# Reading a minibinder interface, change by change

An aspartate sits on a loop of our target, a DUF4468 domain-containing protein from the Chryseobacterium group, with isoleucines and aromatic rings nearby. Facing it is a helical minibinder of 79 residues. Every structure and binding outcome here comes from computation, not experiment.

Target sequence: MKTHFSRSLFCAFVFFSASVFSQTAEIVKLLNDNLKNDLEIKIEYNHFGDTIKIVKPYTVIGDILKVELEYQGENGHYIEQQEVPLNKITAIGKDINVILDTEESAVKINRKYIGKSSAEAEYNGVYNMFFTGIRFQKHNKHFGEALQKAFEKAGYKIELGSWYD

Starting binder: GVTEEELGQIERLTEEYKRSRPEDAYDMFGKFRALKLKSDNPDFMEVLSGILFAILNMGKETAARALEEYVEEVRRELA

Computed backbone of the complex, before any changes:
Amino acid sequence: MKTHFSRSLFCAFVFFSASVFSQTAEIVKLLNDNLKNDLEIKIEYNHFGDTIKIVKPYTVIGDILKVELEYQGENGHYIEQQEVPLNKITAIGKDINVILDTEESAVKINRKYIGKSSAEAEYNGVYNMFFTGIRFQKHNKHFGEALQKAFEKAGYKIELGSWYD
Amino acid sequence: GVTEEELGQIERLTEEYKRSRPEDAYDMFGKFRALKLKSDNPDFMEVLSGILFAILNMGKETAARALEEYVEEVRRELA
């Protein structure tokens, strides 16, 4: 009796825990998969624009979306951390970059510039746009639609905004 | 074509961009993008798309010079 009860409760517990952890997992998976593919497209076709390297992939911690990317190009060489609370995101759109918009300046960034003096080596900003780094895929509105659906499944209301290819 | 009012909006933001720091690029991108999002004029939207590309990809000095030259050229054509 106790052994059967304990096994049944354990299985239900594990299943329930897995369900909770998947709440934002689709958002994270969509962003990471599409960023990786976009970086491969940049290299394969030698597209003009910054070279991006993933230092820390997309993750959600405490309902905050985070990513850390290294940029190298005409605007300098720096490592940028971006953070945004998921509940502050109002729309997803595309203009040169897939962008997550917020109503107010809810996106926090930190940049550490490589090859600059200590006085100029760090920048902190707060913005109303989160730049995903997804830039070179053409005709990818279906990615925006999938991401919108993943946000809705996780309990976040988000609009599909203007999509300029 | 771009109207006098639309050119004036670009001129004001271009002066702000010239005074900005390179690290202000995200903010300036947002300001020009806001004009594009509100517009129904395809010619204005196309110009703004070029500006947005320049801000992100060409470096501050090059982008600012290109914007200034464009504004001067369009101002002459409207006169």
């Amino acid at each position: 009796m106790k052994t059967h009860f304990s096994r049944s409760l354990f299985c239900a517990f594990v299943f329930f825990s897995a369900s909770v952890f998947s709440q934002t997992a689709e958002i994270v998976k969509l962003l990471n998969d599409n960023l990786k593919n976009d970086l491969e497209i940049k290299i394969e076709y030698n597209h003009f624009g910054d070279t991006i390297k993933i230092v820390k992939p997309y993750t959600v911690i405490g309902d905050i979306l985070k990513v850390e990317l290294e940029y190298q190009g005409e605007n300098g060489h720096y490592i940028e951390q971006q953070e945004v609370p998921l509940n502050k995101i109002t729309a997803i759109g595309k203009d040169i970059n897939v962008i997550l918009d917020t109503e107010e300046s809810a996106v926090k960034i930190n940049r550490k510039y490589i090859g600059k003096s200590s006085a100029e080596a760090e920048y902190n900003g707060v913005y109303n746009m989160f730049f995903t780094g997804i830039r070179f895929q053409k005709h990818n509105k279906h990615f925006g639609e999938a991401l919108q659906k993943a946000f809705e499944k996780a309990g976040y209301k988000i609009e599909l905004g203007s999509w300029y290819d | 074509g771009v109207t006098e009012e639309e050119l004036g909006q670009i001129e004001r933001l271009t002066e702000e961009y010239k005074r900005s720091r390179p690290e202000d690029a995200y903010d300036m991108f947002g300001k020009f993008r806001a004009l594009k999002l509100k517009s129904d004029n395809p010619d204005f939207m196309e110009v703004l798309s070029g500006i947005l590309f320049a801000i992100l990809n060409m470096g501050k000095e090059t982008a600012a010079r290109a914007l200034e030259e464009y504004v001067e050229e369009v101002r002459r054509e409207l006169a």

The binder's helix 2 lies against the target's Asp95, Ile99, Asp101, Tyr127 and Phe131, while helix 3 reaches target loops at Phe48, Asn75 and Ile96. Each step changes the binder and is compared with the current lead, the best design so far.

## 1. Position 27

What should D27E do to target engagement? It probably strengthens it, and the variant becomes the current lead.

Asp27, on helix 2, packs against the target's Tyr127, whereas the longer glutamate only grazes it. The binder's Tyr26 gains contact with the target's Glu80, so any benefit may be indirect.

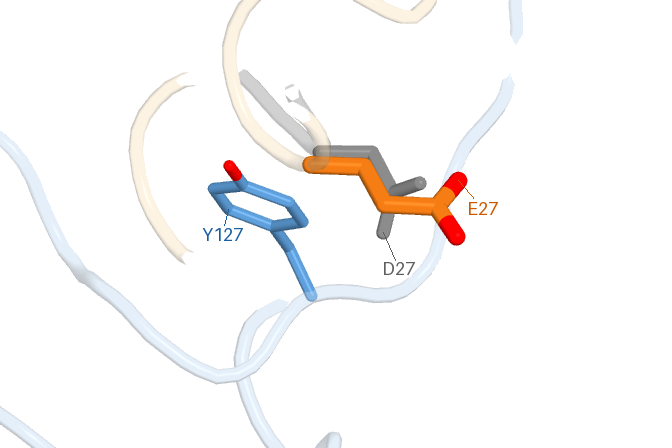
D27E beside the target's Tyr127, with the old side chain gray, the new one orange and target residues blue. Here and below, any dashes link polar atoms that lie close in one sampled model; only those that persist from model to model count as bonds in the text.

## 2. Positions 36 and 55

Do K36D and I55Y cost us any binding? Yes, a great deal is predicted to be lost, so the lead stays.

Lys36, on helix 2, forms a salt bridge with the target's Asp95 and packs on its Tyr164. Ile55, on helix 3, has no steady contact. The variant has no reliable pose. An aspartate facing Asp95 could be repelled, but the bulky tyrosine may also contribute.

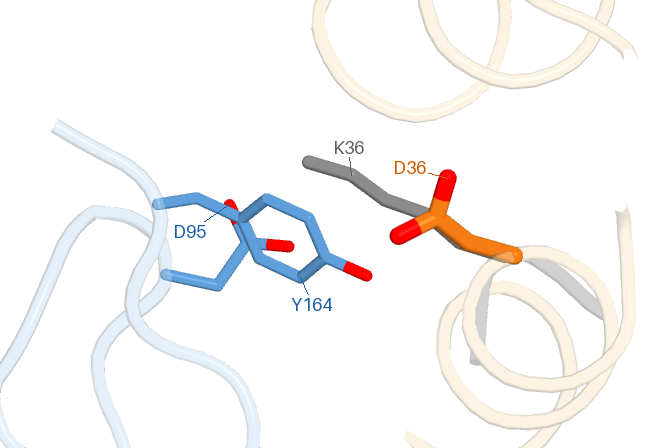
K36D laid onto the earlier pose, with the target's Asp95 and Tyr164.

## 3. Positions 33 and 59

How should R33K with G59D compare with the current lead? Binding is likely much impaired, and both changes are dropped.

Arg33, on helix 2, pairs with the target's Asp101 and lies against its Ile99 and Met129. Gly59, in a loop, skims the target's Glu74 and Asn75. No dependable pose emerges. Lysine keeps the charge but lacks arginine's broad hydrogen-bonding tip, while Asp59 puts an acid near Glu74; either could matter.

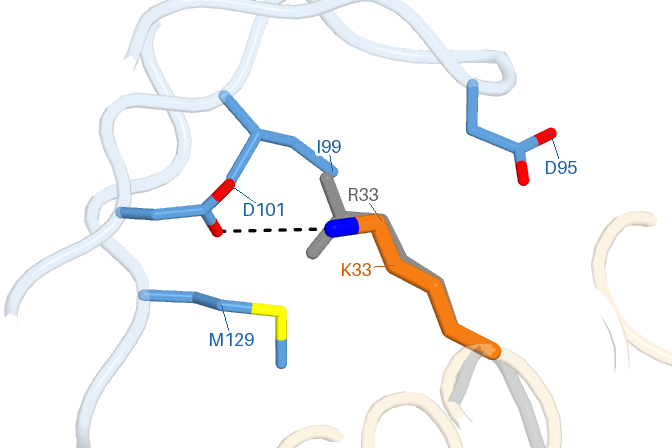
R33K with the target's Asp95, Ile99, Asp101 and Met129.

## 4. Positions 37 and 52

In short, what effect do L37K and L52Q have? They are expected to enhance binding, and both enter the lead.

On helix 3, Leu52 only brushes the target's Asp95 and Ile96, but Gln52 hydrogen-bonds to Asp95. An amide plausibly suits that carboxylate better than a hydrocarbon does. Position 37, on helix 2, stays peripheral, with lysine just reaching the target's Asp101 and Tyr164. The binder's Pro22 and Glu23 also gain contacts, and neither change can be credited alone.

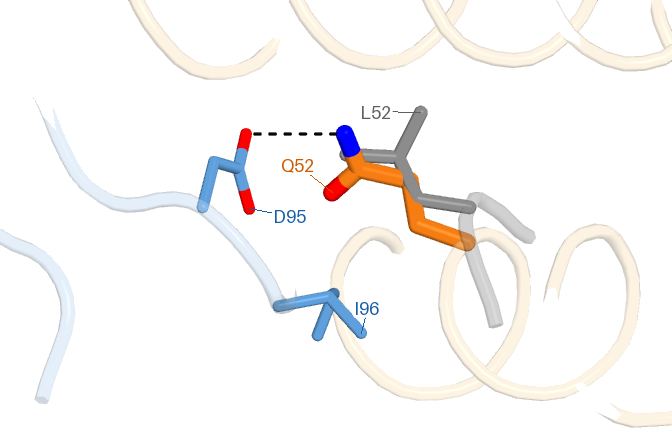
L52Q with the target's Asp95 and Ile96.

## 5. Positions 30 and 33

What do G30P and R33M do to affinity? They sharply reduce predicted affinity, and neither is kept.

The binder's Arg33 now bridges both Asp95 and Asp101 of the target, while Gly30 lightly meets the target's Met129. The variant finds no convincing pose. Methionine cannot form salt bridges, and proline may distort helix 2.

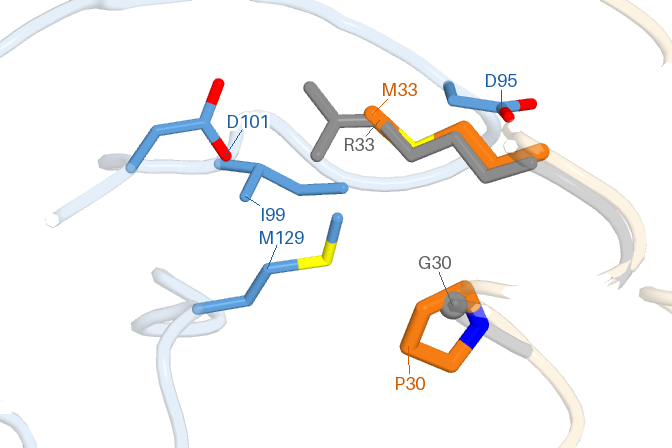
R33M and G30P with the target's Asp95, Ile99, Asp101 and Met129.

## 6. Positions 27 and 57

Is E27D with N57S an improvement? No, modelled binding is about the same, so the lead stands.

Either acid at binder position 27 packs on the target's Tyr127 here. On helix 3, Asn57 grazes the target around Phe48, and serine packs on that ring. The binder's Leu56 gains a backbone hydrogen bond to the target's Asn75, while its Glu23 loses hold of the target's Tyr113. Gains and losses may cancel.

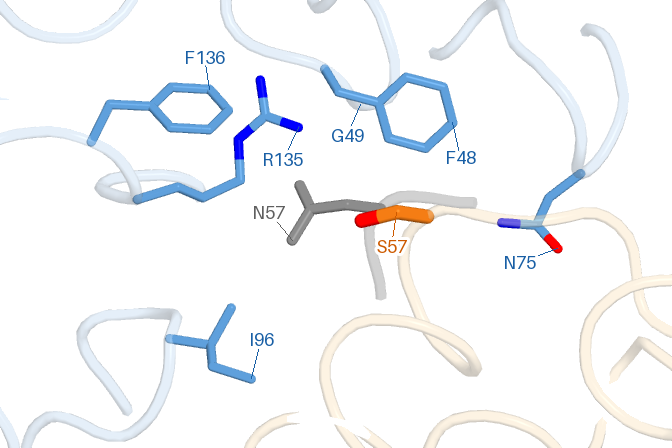
N57S among target residues including Phe48, Gly49, Asn75 and Ile96.

## 7. Positions 26 and 33

What would you predict for Y26F with R33A? Engagement is probably weaker, and we keep the lead.

Tyr26, on helix 2, hydrogen-bonds to the target's Glu80 and packs on Glu80, Ile109, Tyr127 and Phe131. Phenylalanine, lacking the hydroxyl, retains only Phe131. Ala33 gives up arginine's salt bridges, although the binder's Lys37 picks up the target's Asp101. That substitute might soften the loss, which we cannot divide between the changes.

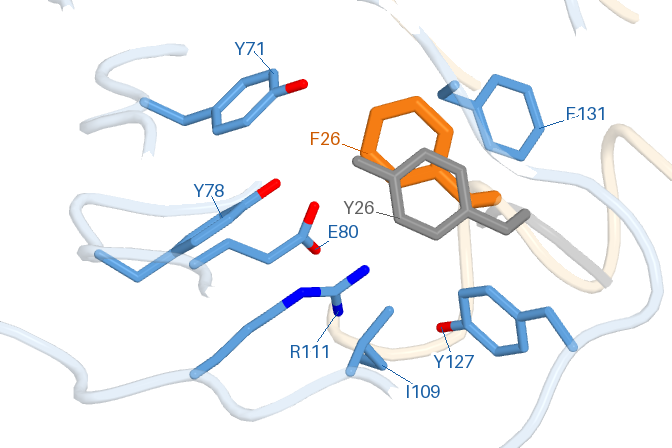
Y26F with target residues including Glu80, Ile109, Tyr127 and Phe131.

## 8. Position 60

Does K60P cost us anything? Yes, predicted binding falls, so lysine stays.

The backbone of Lys60, on helix 4, hydrogen-bonds to the target's Asn75. Proline scarcely reaches that residue, and the binder's Glu23 loses the target's Tyr113. Proline's rigid ring and missing backbone NH may both be responsible.

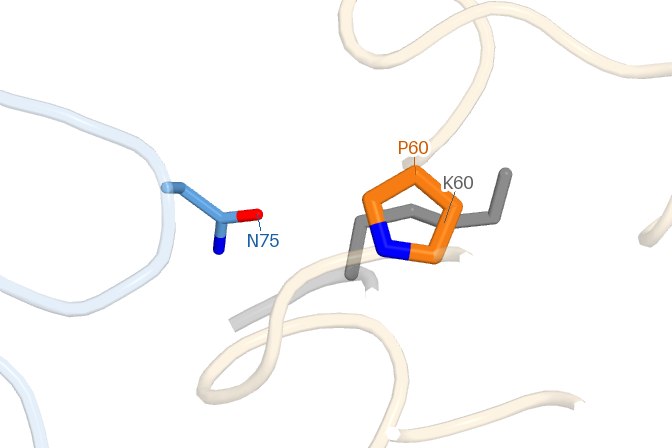
K60P beside the target's Asn75.

## 9. Position 33

Where should R33E stand relative to the current lead? Binding is likely far poorer, and the change is discarded.

Glutamate replaces the binder arginine that pairs with the target's Asp95 and Asp101, and no trustworthy pose remains. This change comes alone, so the position itself matters. Lost salt bridges and repulsion between acids are the natural inference.

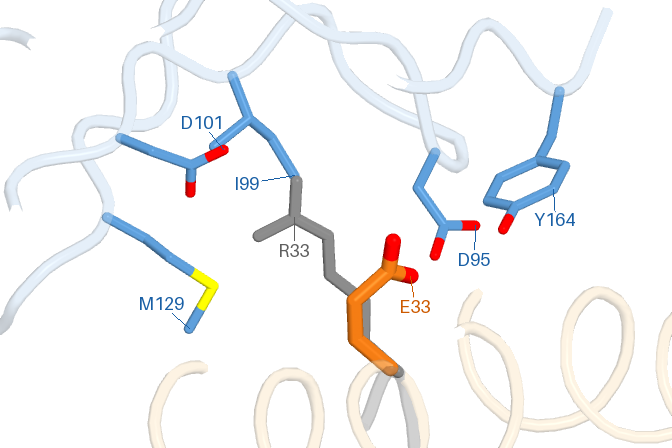
R33E laid onto the earlier pose, with the target's Asp95, Ile99, Asp101, Met129 and Tyr164.

## 10. Position 29

Briefly, how does F29L affect binding? It is expected to diminish it greatly, so phenylalanine stays.

Phe29, on helix 2, rests against the target's Asp95, Ile96, Ile99 and Phe131. Leucine keeps only Phe131, and the binder's Arg33 loses its bridge to Asp95. Being hydrophobic seems insufficient here: the broad ring probably fills the patch and steadies its neighbours.

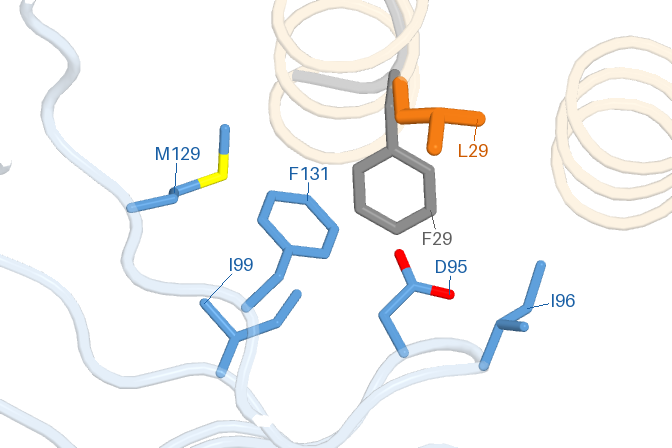
F29L with the target's Asp95, Ile96, Ile99, Met129 and Phe131.

## 11. Positions 23 and 26

What happens to affinity with E23D and Y26K? The pair raises predicted affinity and is carried forward.

On helix 2, Lys26 replaces tyrosine's hydrogen bond to the target's Glu80 with a salt bridge. It still packs on the target's Tyr127 and Phe131, though it sits near the like-charged Arg111. In the preceding binder loop, Asp23 keeps glutamate's contacts with the target's Tyr113, Tyr123 and Tyr127 and adds a backbone hydrogen bond to Arg111. Either new interaction could explain the gain.

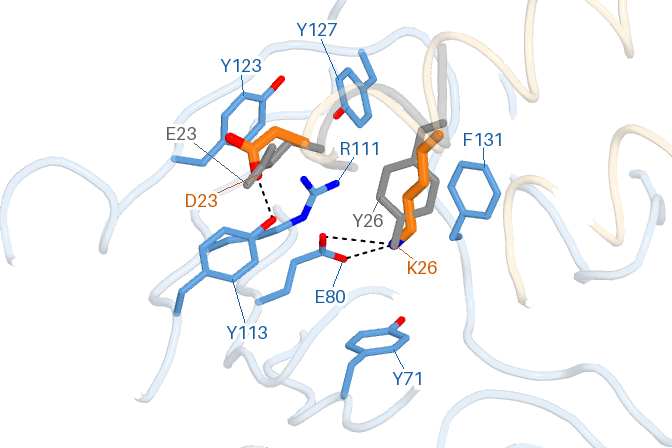
Y26K and E23D with target residues including Glu80, Arg111, Tyr113, Tyr123, Tyr127 and Phe131.

## 12. Positions 37 and 56

Does K37P with L56V improve on the lead? No, it is a predicted regression and is set aside.

On helix 3, valine keeps Leu56's backbone hydrogen bond to the target's Asn75 but loses its packing on the target's Ile96, perhaps because it is shorter. Position 37 has little contact either way, though proline could strain helix 2.

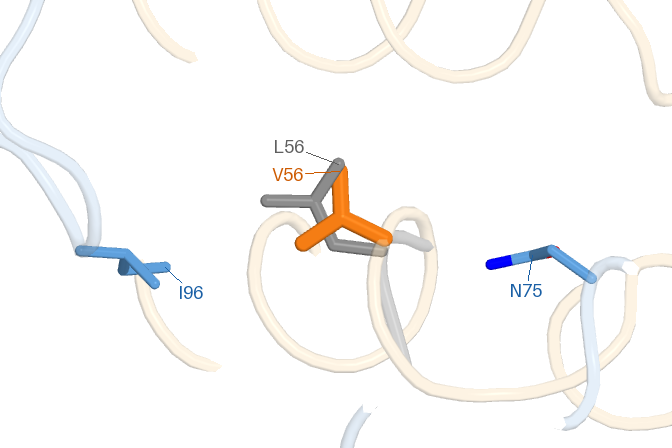
L56V with the target's Asn75 and Ile96.

## 13. Positions 26 and 60

What follows for engagement from K26E and K60I? It is probably much weaker, and the lead is unchanged.

The binder's Glu26 gains a salt bridge to the target's Arg111 but now faces a like charge in Glu80. The binder's Asp23 loses its backbone bond to Arg111, and Ile60 loses lysine's faint contact with the target's Asn75. Glu80 may be the more useful partner for position 26, although the paired change leaves that unproven.

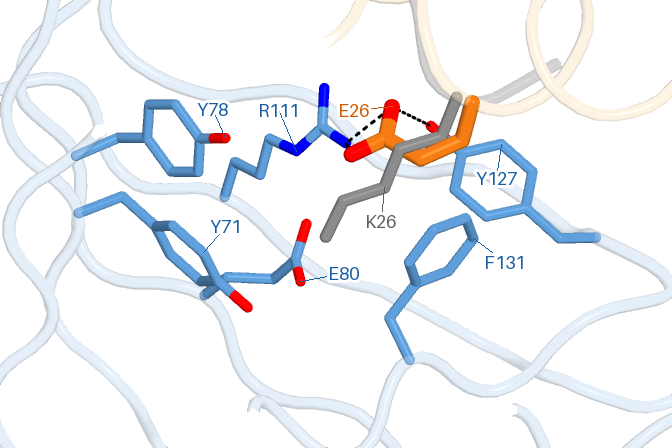
K26E with target residues including Glu80, Arg111, Tyr127 and Phe131.

## 14. Positions 33 and 55

Is there a price for R33Q with I55S? Yes, a large loss of computed binding, so neither is adopted.

The binder's Gln33 hydrogen-bonds to the target's Asp95 but gives up the salt bridges and the packing on Ile99. Ser55 retains isoleucine's backbone bond to the target's Asn75. A neutral amide may be a poor substitute for arginine, though serine could also do harm.

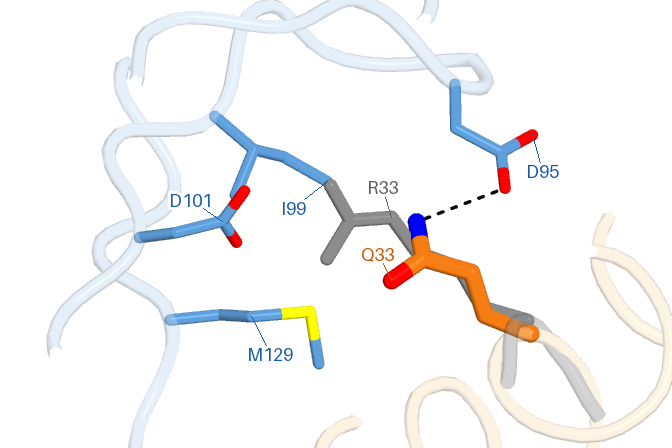
R33Q with the target's Asp95, Ile99, Asp101 and Met129.

## 15. Positions 33 and 36

How do R33L and K36I measure up to the current lead? Binding is likely severely impaired, and both are rejected.

Arg33 and Lys36 of the binder each form a salt bridge to the target's Asp95. Neither hydrophobic replacement makes steady contact, and the binder adopts a different pose. This suggests that the charges help fix helix 2 in place.

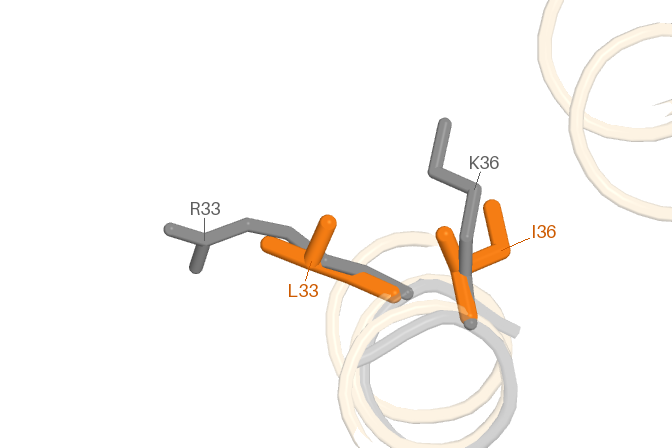
R33L and K36I, with the old binder laid onto the new pose and no target residue close enough to draw.

## 16. Position 55

What should I55D do? It is expected to diminish binding markedly, so isoleucine stays.

The backbone bond to the target's Asn75 survives, so local contacts do not explain the result. Elsewhere, the binder's Arg33 loses its bridge to the target's Asp95, and its Phe53 leaves the target's Phe48. Isoleucine may support the binder's own packing, which would also fit the poor results of the pairs containing tyrosine or serine here.

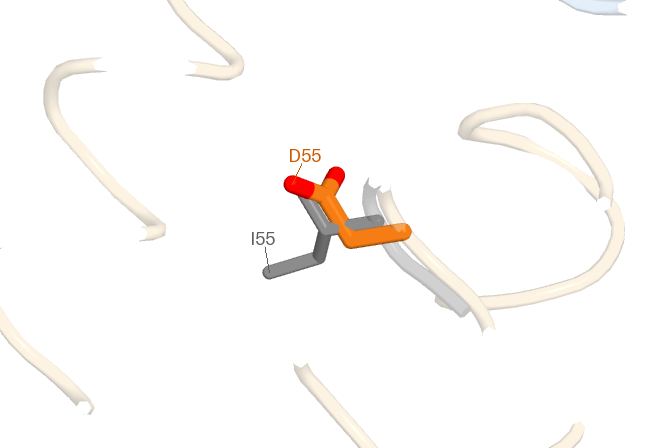
I55D, with no target residue close enough to draw.

## What this target wants

The best design comes from step 11 and carries E23D, Y26K, D27E, L37K and L52Q. It is predicted to bind far better than the starting design, with a confidently modelled interface.

Final binder: GVTEEELGQIERLTEEYKRSRPDDAKEMFGKFRALKKKSDNPDFMEVLSGIQFAILNMGKETAARALEEYVEEVRRELA

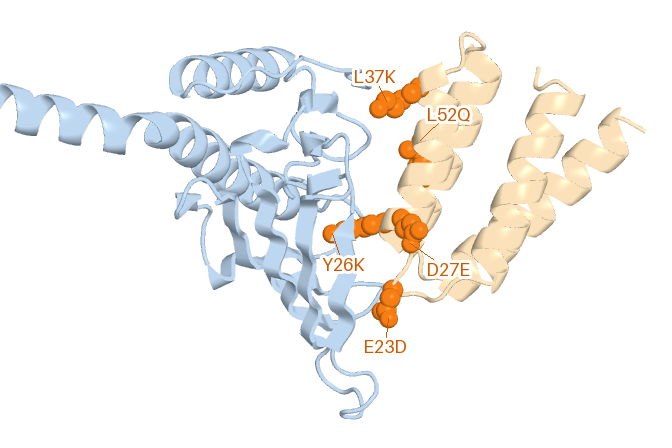
The final complex, with the target pale blue, the binder pale orange and side chains that differ from the start as orange spheres.

The predictions favor positive and hydrogen-bonding groups around the target's acids. Binder Arg33 pairs with Asp95 and Asp101, while Lys36 and Gln52 also engage Asp95. Every variant lacking Arg33 fares worse, though only R33E tests that position alone. Beside it, the predictions favor the full ring of Phe29 over the target's Ile96, Ile99 and Phe131.

With less certainty, since they arrive together, they favor binder Lys26 facing the target's Glu80 and binder Asp23 beside the target's Arg111 and tyrosines. On helix 3, the favored design keeps Ile55, with Leu56 on the target's Ile96 and Phe53 on its Phe48.

The clearest things to avoid in the binder are an acid at 33 or 55, leucine at 29 and proline at 60. Acids at 26 or 36 and prolines in helix 2 also look unfavorable, but that evidence comes only from paired changes.